Researcher: The target is the Ig-like C2-type domain of human sodium channel regulatory subunit beta-4.

Target sequence: LEVSVGKATDIYAVNGTEILLPCTFSSCFGFEDLHFRWTYNSSDAFKILIEGTVKNEKSDPKVTLKDDDRITLVGSTKEKMNNISIVLRDLEFSDTGKYTCHVKNPKENNLQHHATIF

Starting minibinder: GIKTKLPLYFDGELFVVDIDDPYNKLLFSSGNYRLYRVVSDKGTILNVAVRYDEDKDEWIIVMFFKVEQ

Predicted structure:
């Protein structure tokens, strides 16, 4: 199992108000009831932004919790796309912090990846 | 027509996102968003996200980030 989004440490928003937070993964064993979660962490705050499940490799992600209306799940897991990327709109300075993508496949160990918005 | 070659100037270098090239370095596409790997005129690599704006009937560059390795 491998989670890959690239090693983005500095993100430059060209349009000024929205950002794409990429997260993709791969699995040698396939997956069933995969759990995913995006979390936000700053010096003063932690919160769960969005989480959900993917039933299997033929299904798209199903969101079970979303704490922020500015967030949209834009990825797909059909046909081995394995993409749980999100878009955050209406950026504010207070959105500075660490954004982490978590992927848990019950058949495998948990994996994590993160990016930082400036 | 719709503009399909989107220039991005960053740090003195030119990056062009070519929407029409089906073999361009498209990393993913979902809904109106696409993420491309774009190589500059000097060989620098950026990942560039674009969105199709249906109201204006145009592609826009949303954000980009550097790729290390």
């Amino acid at each position: 199992l491998e989670v890959s989004v690239g090693k983005a440490t500095d993100i430059y928003a060209v349009n000024g108000t929205e950002i794409l937070l990429p997260c993709t993964f791969s699995s040698c064993f396939g997956f069933e009831d995969l759990h995913f979660r995006w979390t936000y962490n700053s010096s003063d705050a932690f919160k769960i932004l969005i989480e959900g499940t993917v039933k299997n490799e033929k299904s798209d992600p199903k969101v079970t919790l979303k704490d922020d209306d500015r967030i949209t799940l834009v990825g797909s897991t059909k046909e081995k796309m394995n993409n749980i990327s999100i878009v955050l709109r209406d950026l504010e300075f207070s959105d500075t912090g660490k954004y982490t993508c978590h992927v848990k496949n019950p058949k495998e160990n948990n994996l994590q990846h993160h990016a930082t918005i400036f | 027509g719709i503009k399909t070659k989107l220039p991005l100037y960053f740090d003195g270098e030119l990056f062009v996102v070519d929407i029409d090239d089906p073999y361009n370095k498209l990393l993913f596409s979902s809904g109106n968003y696409r993420l491309y790997r774009v190589v500059s005129d000097k060989g620098t690599i950026l990942n560039v996200a674009v969105r199709y704006d249906e109201d204006k009937d145009e592609w826009i560059i949303v954000m980009f980030f550097k790729v290390e390795q």

Modeller: All structures and effects on binding here are computed predictions, not measurements.

Researcher: The first candidate makes E13D, L35F and M63D in the binder. E13 has no steady contact, L35 rests on target L20, and M63 meets target I11, I19 and L20. Keep, cut or indifferent?

Modeller: Cut; predicted binding is far worse, and no reliable pose emerges. Putting a charged aspartate against that hydrophobic patch is the likeliest cause, though the other substitutions may contribute.

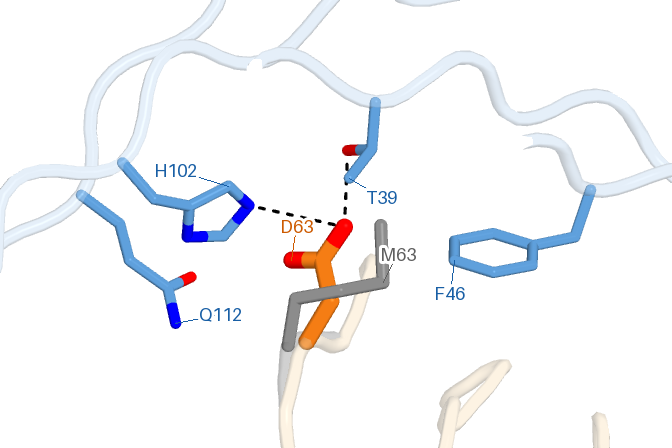
M63D with target T39, F46, H102 and Q112, the old binder overlaid on the new pose, with the old side chain gray, the new orange and target residues blue. Each close-up shows one of several predicted models, with close polar atoms joined by dashes; the description keeps to bonds found in a majority of the models.

Researcher: Binder F10 lies against target Y12, I60 grazes target N15, and M63 covers that patch. Do F10M, I60L and M63L strengthen or weaken the starting complex?

Modeller: They are predicted to weaken it, leaving the pose uncertain. All three stay hydrophobic, which suggests that shape matters too: branched leucine may not fit where flexible methionine does.

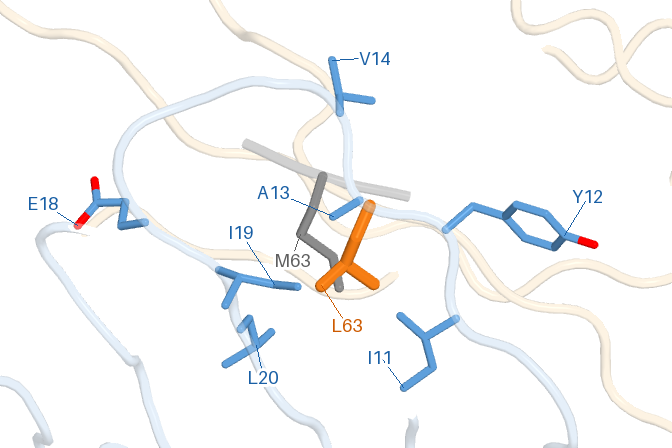
M63L beside target I11, Y12, A13, V14, E18, I19 and L20.

Researcher: How do S30A, L35R, V62I and F65S affect the bound state? S30 hydrogen-bonds to target V74's backbone, L35 touches target L20, V62 contacts target V14 and E18, and F65 covers target A8, I11 and P22.

Modeller: Its modelled stability is about the same, so the starting design stays. A30 touches target V74 without the hydrogen bond, R35 adds target P22, I62 keeps valine's contacts, and S65 retains only target I11. Binder K66 gains a backbone bond to target T9. Gains and losses may cancel.

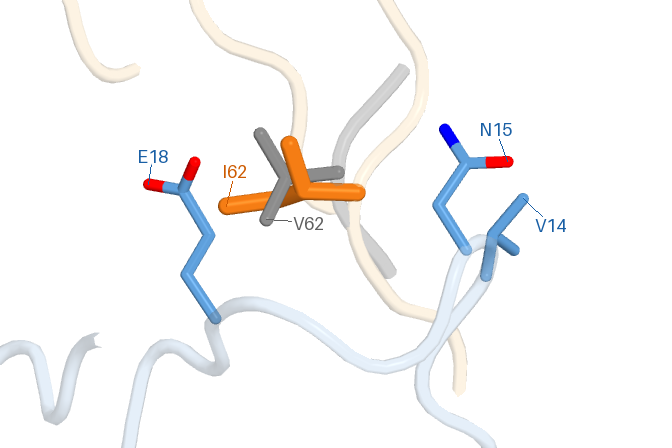
V62I with target V14, N15 and E18.

Researcher: Could I61Q, K66E and Q69Y cost the binder some grip? I61 sits on target V14, K66 brushes target K7, A8 and D10, and Q69 has no steady partner.

Modeller: No, the predicted grip stays much as before, and none is carried forward. Q61 still meets target V14, E66 skims the surface, and Y69 finds no partner. Position 61 apparently tolerates a polar side chain.

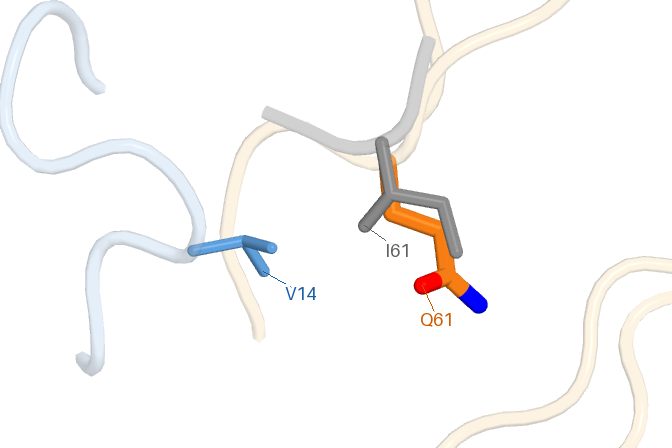
I61Q beside target V14.

Researcher: What would you expect from L35Y, M63I and F64M? L35 and M63 share target L20, while F64 pairs backbones with target Y12 and rests on target Y12 and V14.

Modeller: Probably weaker binding, with no dependable pose predicted. Isoleucine may fit the hydrophobic patch poorly, or losing the ring beside target Y12 may hurt. The three effects cannot be separated.

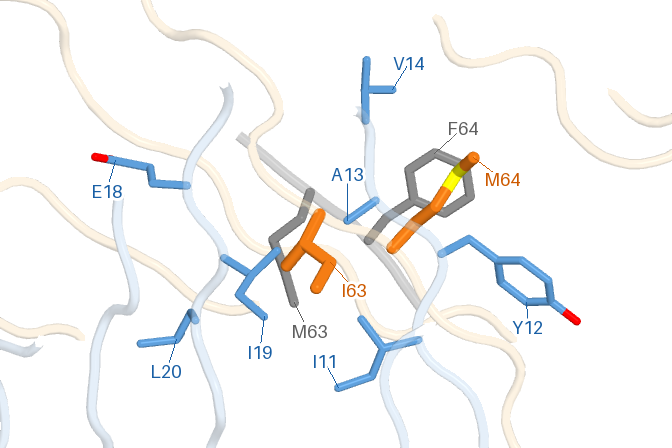
M63I and F64M with target I11, Y12, A13, V14, E18, I19 and L20.

Researcher: Give me a call on F10R, Y33F and R51Q. F10 touches target Y12, Y33 hydrogen-bonds to target E18 and touches target V87, and R51 forms a salt bridge with that same glutamate.

Modeller: Cut; computed binding worsens and the pose is unresolved. Removing both the hydroxyl and the positive charge plausibly leaves target E18 without good partners.

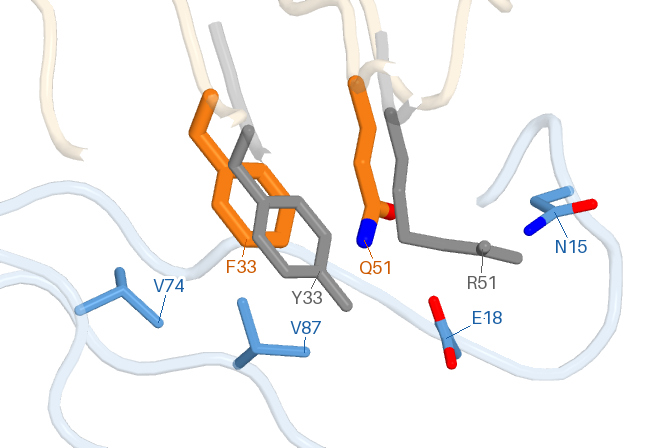
Y33F and R51Q with target N15, E18, V74 and V87.

Researcher: Do Y33L, I61W and V62W strengthen or weaken the complex? Y33 and V62 contact target E18, while I61 touches target V14 and V62 bonds to its backbone.

Modeller: They weaken it in the prediction, which gives no trustworthy pose. Adjacent tryptophans may crowd the paired strands, and leucine cannot supply tyrosine's hydrogen bond.

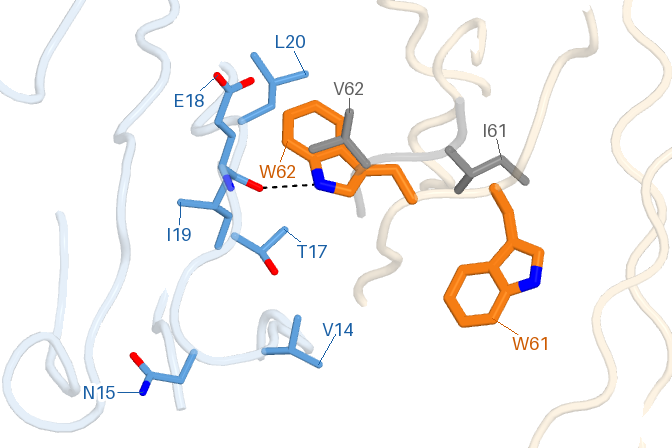
V62W and I61W with target V14, N15, T17, E18, I19 and L20.

Researcher: S30, R51 and F64 bond to target V74, E18 and Y12, respectively. How would you characterise the bound state with S30I, R51K and F64V?

Modeller: Roughly unaltered in predicted stability, so they are not adopted. Lysine preserves the charge and valine suits a strand, but the pose is too uncertain to say that the contacts survive.

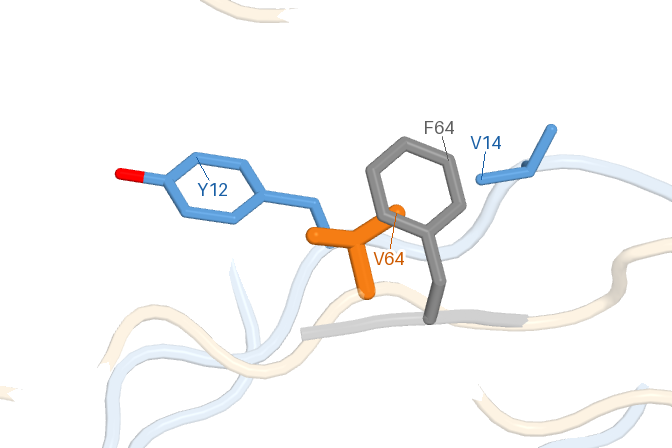
F64V beside target Y12 and V14.

Researcher: Could F10L, R51H, M63Y and Q69F cost some grip? F10 meets target Y12, R51 pairs with target E18, M63 covers the hydrophobic patch, and Q69 has no lasting contact.

Modeller: Yes, the modelled grip loosens, without a clear pose. Histidine, shorter and mostly neutral, probably replaces the salt bridge poorly, and tyrosine may be too bulky at 63.

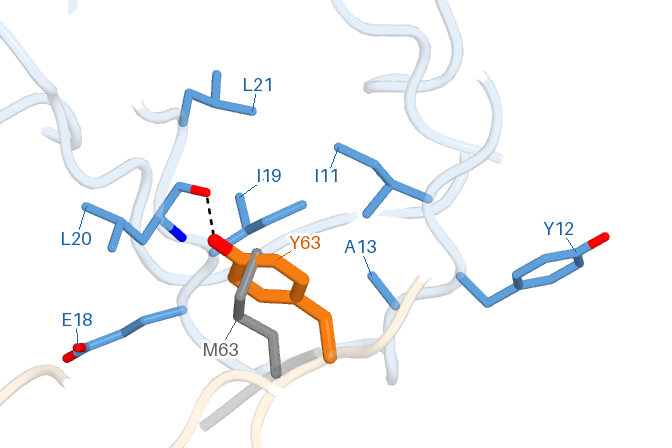
M63Y with target I11, Y12, A13, E18, I19, L20 and L21.

Researcher: What should S30L, L35F and M63L do to binding, if anything? S30 bonds to target V74, and the other two residues lean on target L20.

Modeller: Probably weaken it; the prediction settles on no firm pose. Every candidate replacing M63 has fared worse, suggesting that methionine fits especially well, although it never changes alone.

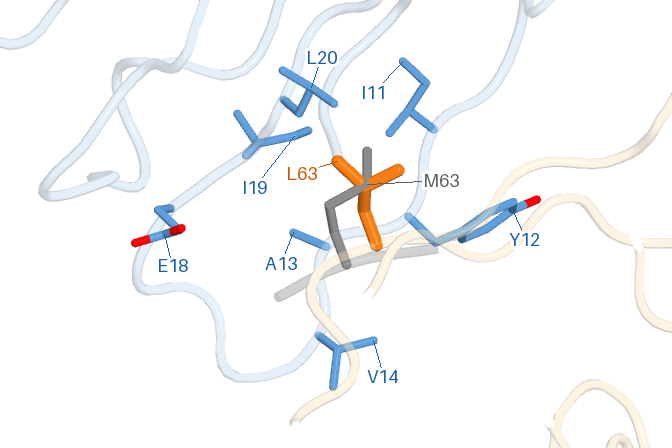
M63L among target I11, Y12, A13, V14, E18, I19 and L20.

Researcher: Keep, cut or indifferent on S30A, L35Y and F65S? Again, S30 bonds to target V74, L35 touches target L20, and F65 covers target A8, I11 and P22.

Modeller: Keep; predicted binding improves, making this the best design so far. Y35 spans target L20 and P22, A30 stays on target V74, and S65 touches target I11. Binder F28 adds target T24, while N47 and K66 gain hydrogen bonds to the backbones of target G6 and D10. Tyrosine may cover the patch while the smaller serine lets the strands settle together. It could take the combination, since each substitution also appears in a candidate that brings no gain.

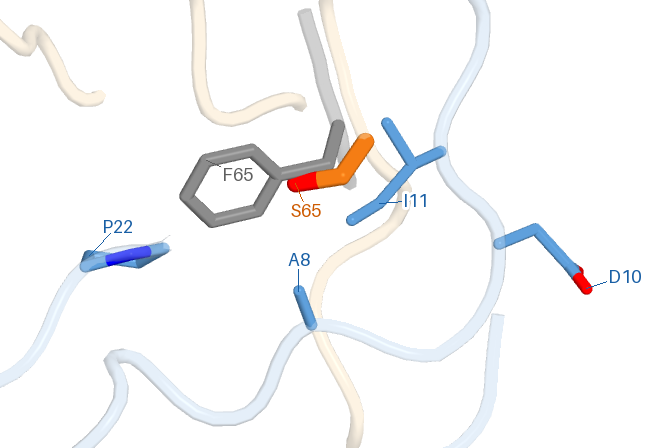
F65S with target A8, D10, I11 and P22.

Researcher: On that design, do K25R, Y35M, V62I and S65F strengthen or weaken the complex? K25 has no steady contact, Y35 spans target L20 and P22, V62 meets target V14 and E18, and S65 touches target I11.

Modeller: Neither, by the prediction, so they are dropped. M35 keeps only target P22 and binder N47 loses its hydrogen bond, but F65 regains target A8 and P22. Positions 35 and 65 may compensate for each other in bulk.

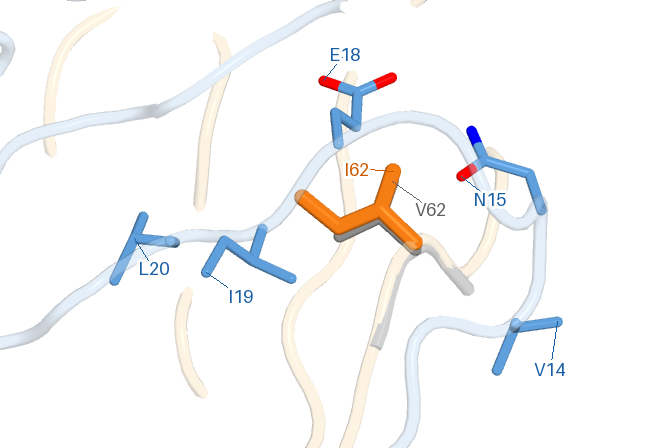
V62I with target V14, N15, E18, I19 and L20.

Researcher: What happens to the bound state with S29E, N32K and T44I? S29 just reaches target N83, and the others make no consistent contact.

Modeller: It is predicted to be slightly stabilised, and all three join the best design so far. E29 still only grazes target N83, K32 and I44 find no partners, and binder K66 and E68 lose some packing. The contacts do not explain the gain.

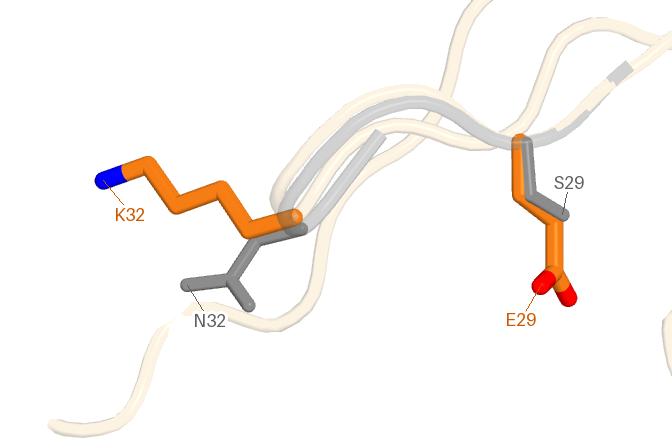
S29E and N32K, with no target residue near enough to draw.

Researcher: Could L14R, L27I and R34L loosen the grip? None of the original residues steadily touches the target.

Modeller: No, the expected grip is about the same, and the candidate is set aside. The replacements also make no steady contact, which probably explains the tolerance.

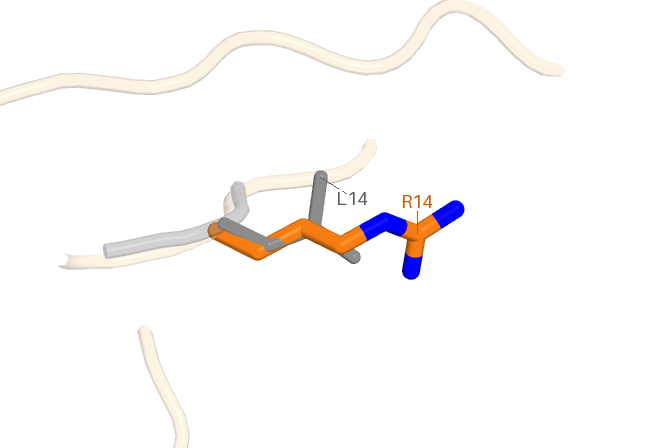
L14R, with no target residue within drawing range.

Researcher: What do you expect of F28Y, R51H and V67T? F28 now lies against target L20, P22, T24 and N83, R51 forms the salt bridge to target E18, and V67 skims target G6 and K7.

Modeller: Much weaker predicted binding, with no credible pose. The added hydroxyl may not fit around position 28, and histidine probably forfeits the salt bridge. Either could dominate.

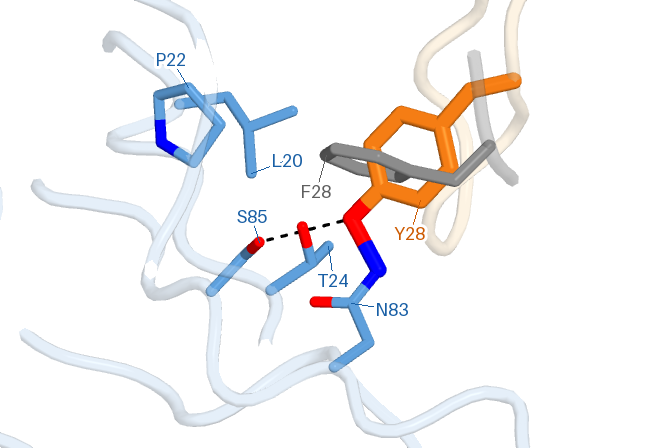
F28Y with target L20, P22, T24, N83 and S85.

Researcher: What is your call on E13Q, L14R, L27I and D57N, all at positions without steady target contact?

Modeller: Keep; computed binding improves slightly, so this becomes the best design so far. The new residues gain no contacts, and binder V62 and K66 lose backbone bonds to target N15 and D10, so contacts offer no explanation. The more positive overall charge might help, but that is conjecture.

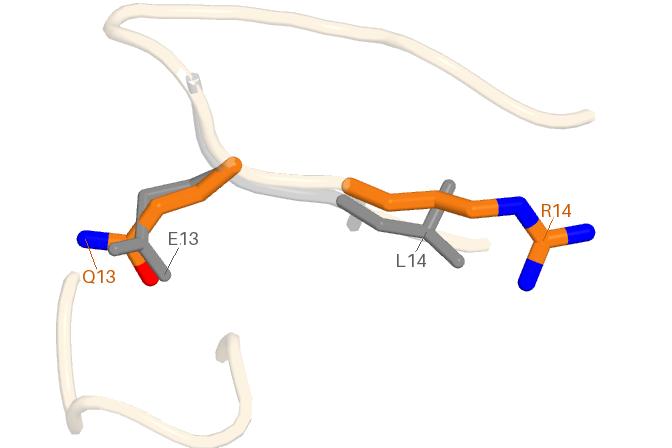
E13Q and L14R, with no target residue close enough to show.

Researcher: Do F28H, G31M, V62Y and Q69Y strengthen or weaken the complex? F28 covers the patch around target L20, G31 and V62 bond backbone to backbone with target V74 and V14, and Q69 has no regular partner.

Modeller: They greatly weaken the modelled complex, and its pose is unreliable. Histidine makes a packing residue more polar, methionine may distort a loop that needs glycine's flexibility, and tyrosine may crowd position 62. None can be singled out.

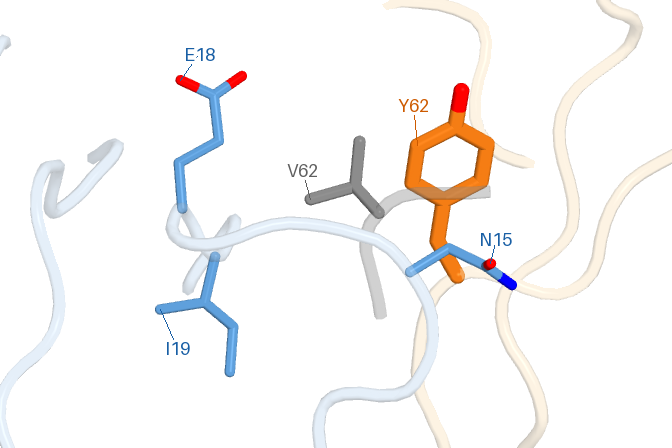
V62Y beside target N15, E18 and I19.

Researcher: How would you characterise the impact of I2V, K25E and E54K on the bound state? None of those binder residues holds a target contact.

Modeller: It is predicted to be destabilised, so they are left out. The replacements still make no steady contact, while binder V62 and K66 regain their backbone bonds to target N15 and D10. The contacts do not account for the loss.

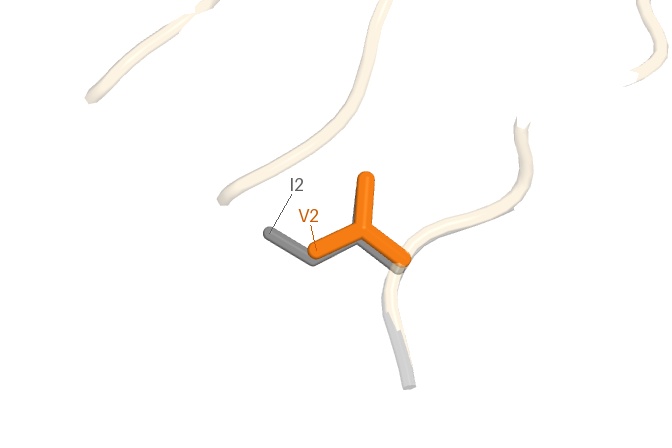
I2V, with no target residue near enough to appear.

Researcher: Which design is best overall?

Modeller: The one carrying S30A, L35Y and F65S, then S29E, N32K and T44I, then E13Q, L14R, L27I and D57N. Its predicted binding is far better than the starting design's, with moderate confidence in the interface.

Final sequence: GIKTKLPLYFDGQRFVVDIDDPYNKLIFEAGKYRYYRVVSDKGIILNVAVRYDEDKNEWIIVMFSKVEQ

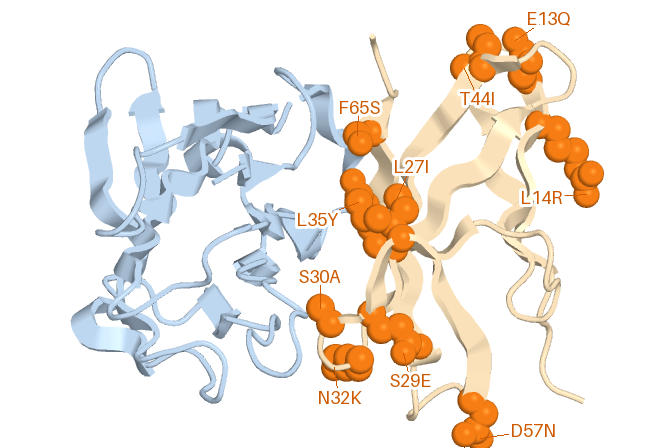
The whole final complex, with the target pale blue, the binder pale orange and side chains that differ from the start as orange spheres.

Researcher: What does this target want from a binder?

Modeller: The predictions favor a binder strand that pairs with the target's backbone, V62 with target V14 and F64 with target Y12. They favor a modest branched side chain at 62, flexible methionine at 63 against target I11, I19 and L20, and aromatic rings at 10 and 64 beside target Y12.

Alongside, binder F28 and Y35 cover target L20 and P22, with small residues at 30 and 65, and G31 bonds to target V74's backbone. Target E18 appears best served by a hydrogen-bond donor at binder 33 and a long, positive side chain at 51.

Because the substitutions come in groups, these preferences are inferences. The predictions argue against replacing M63, especially with a charge, putting large aromatics at 62, making 28 more polar, or stripping target E18 of its partners.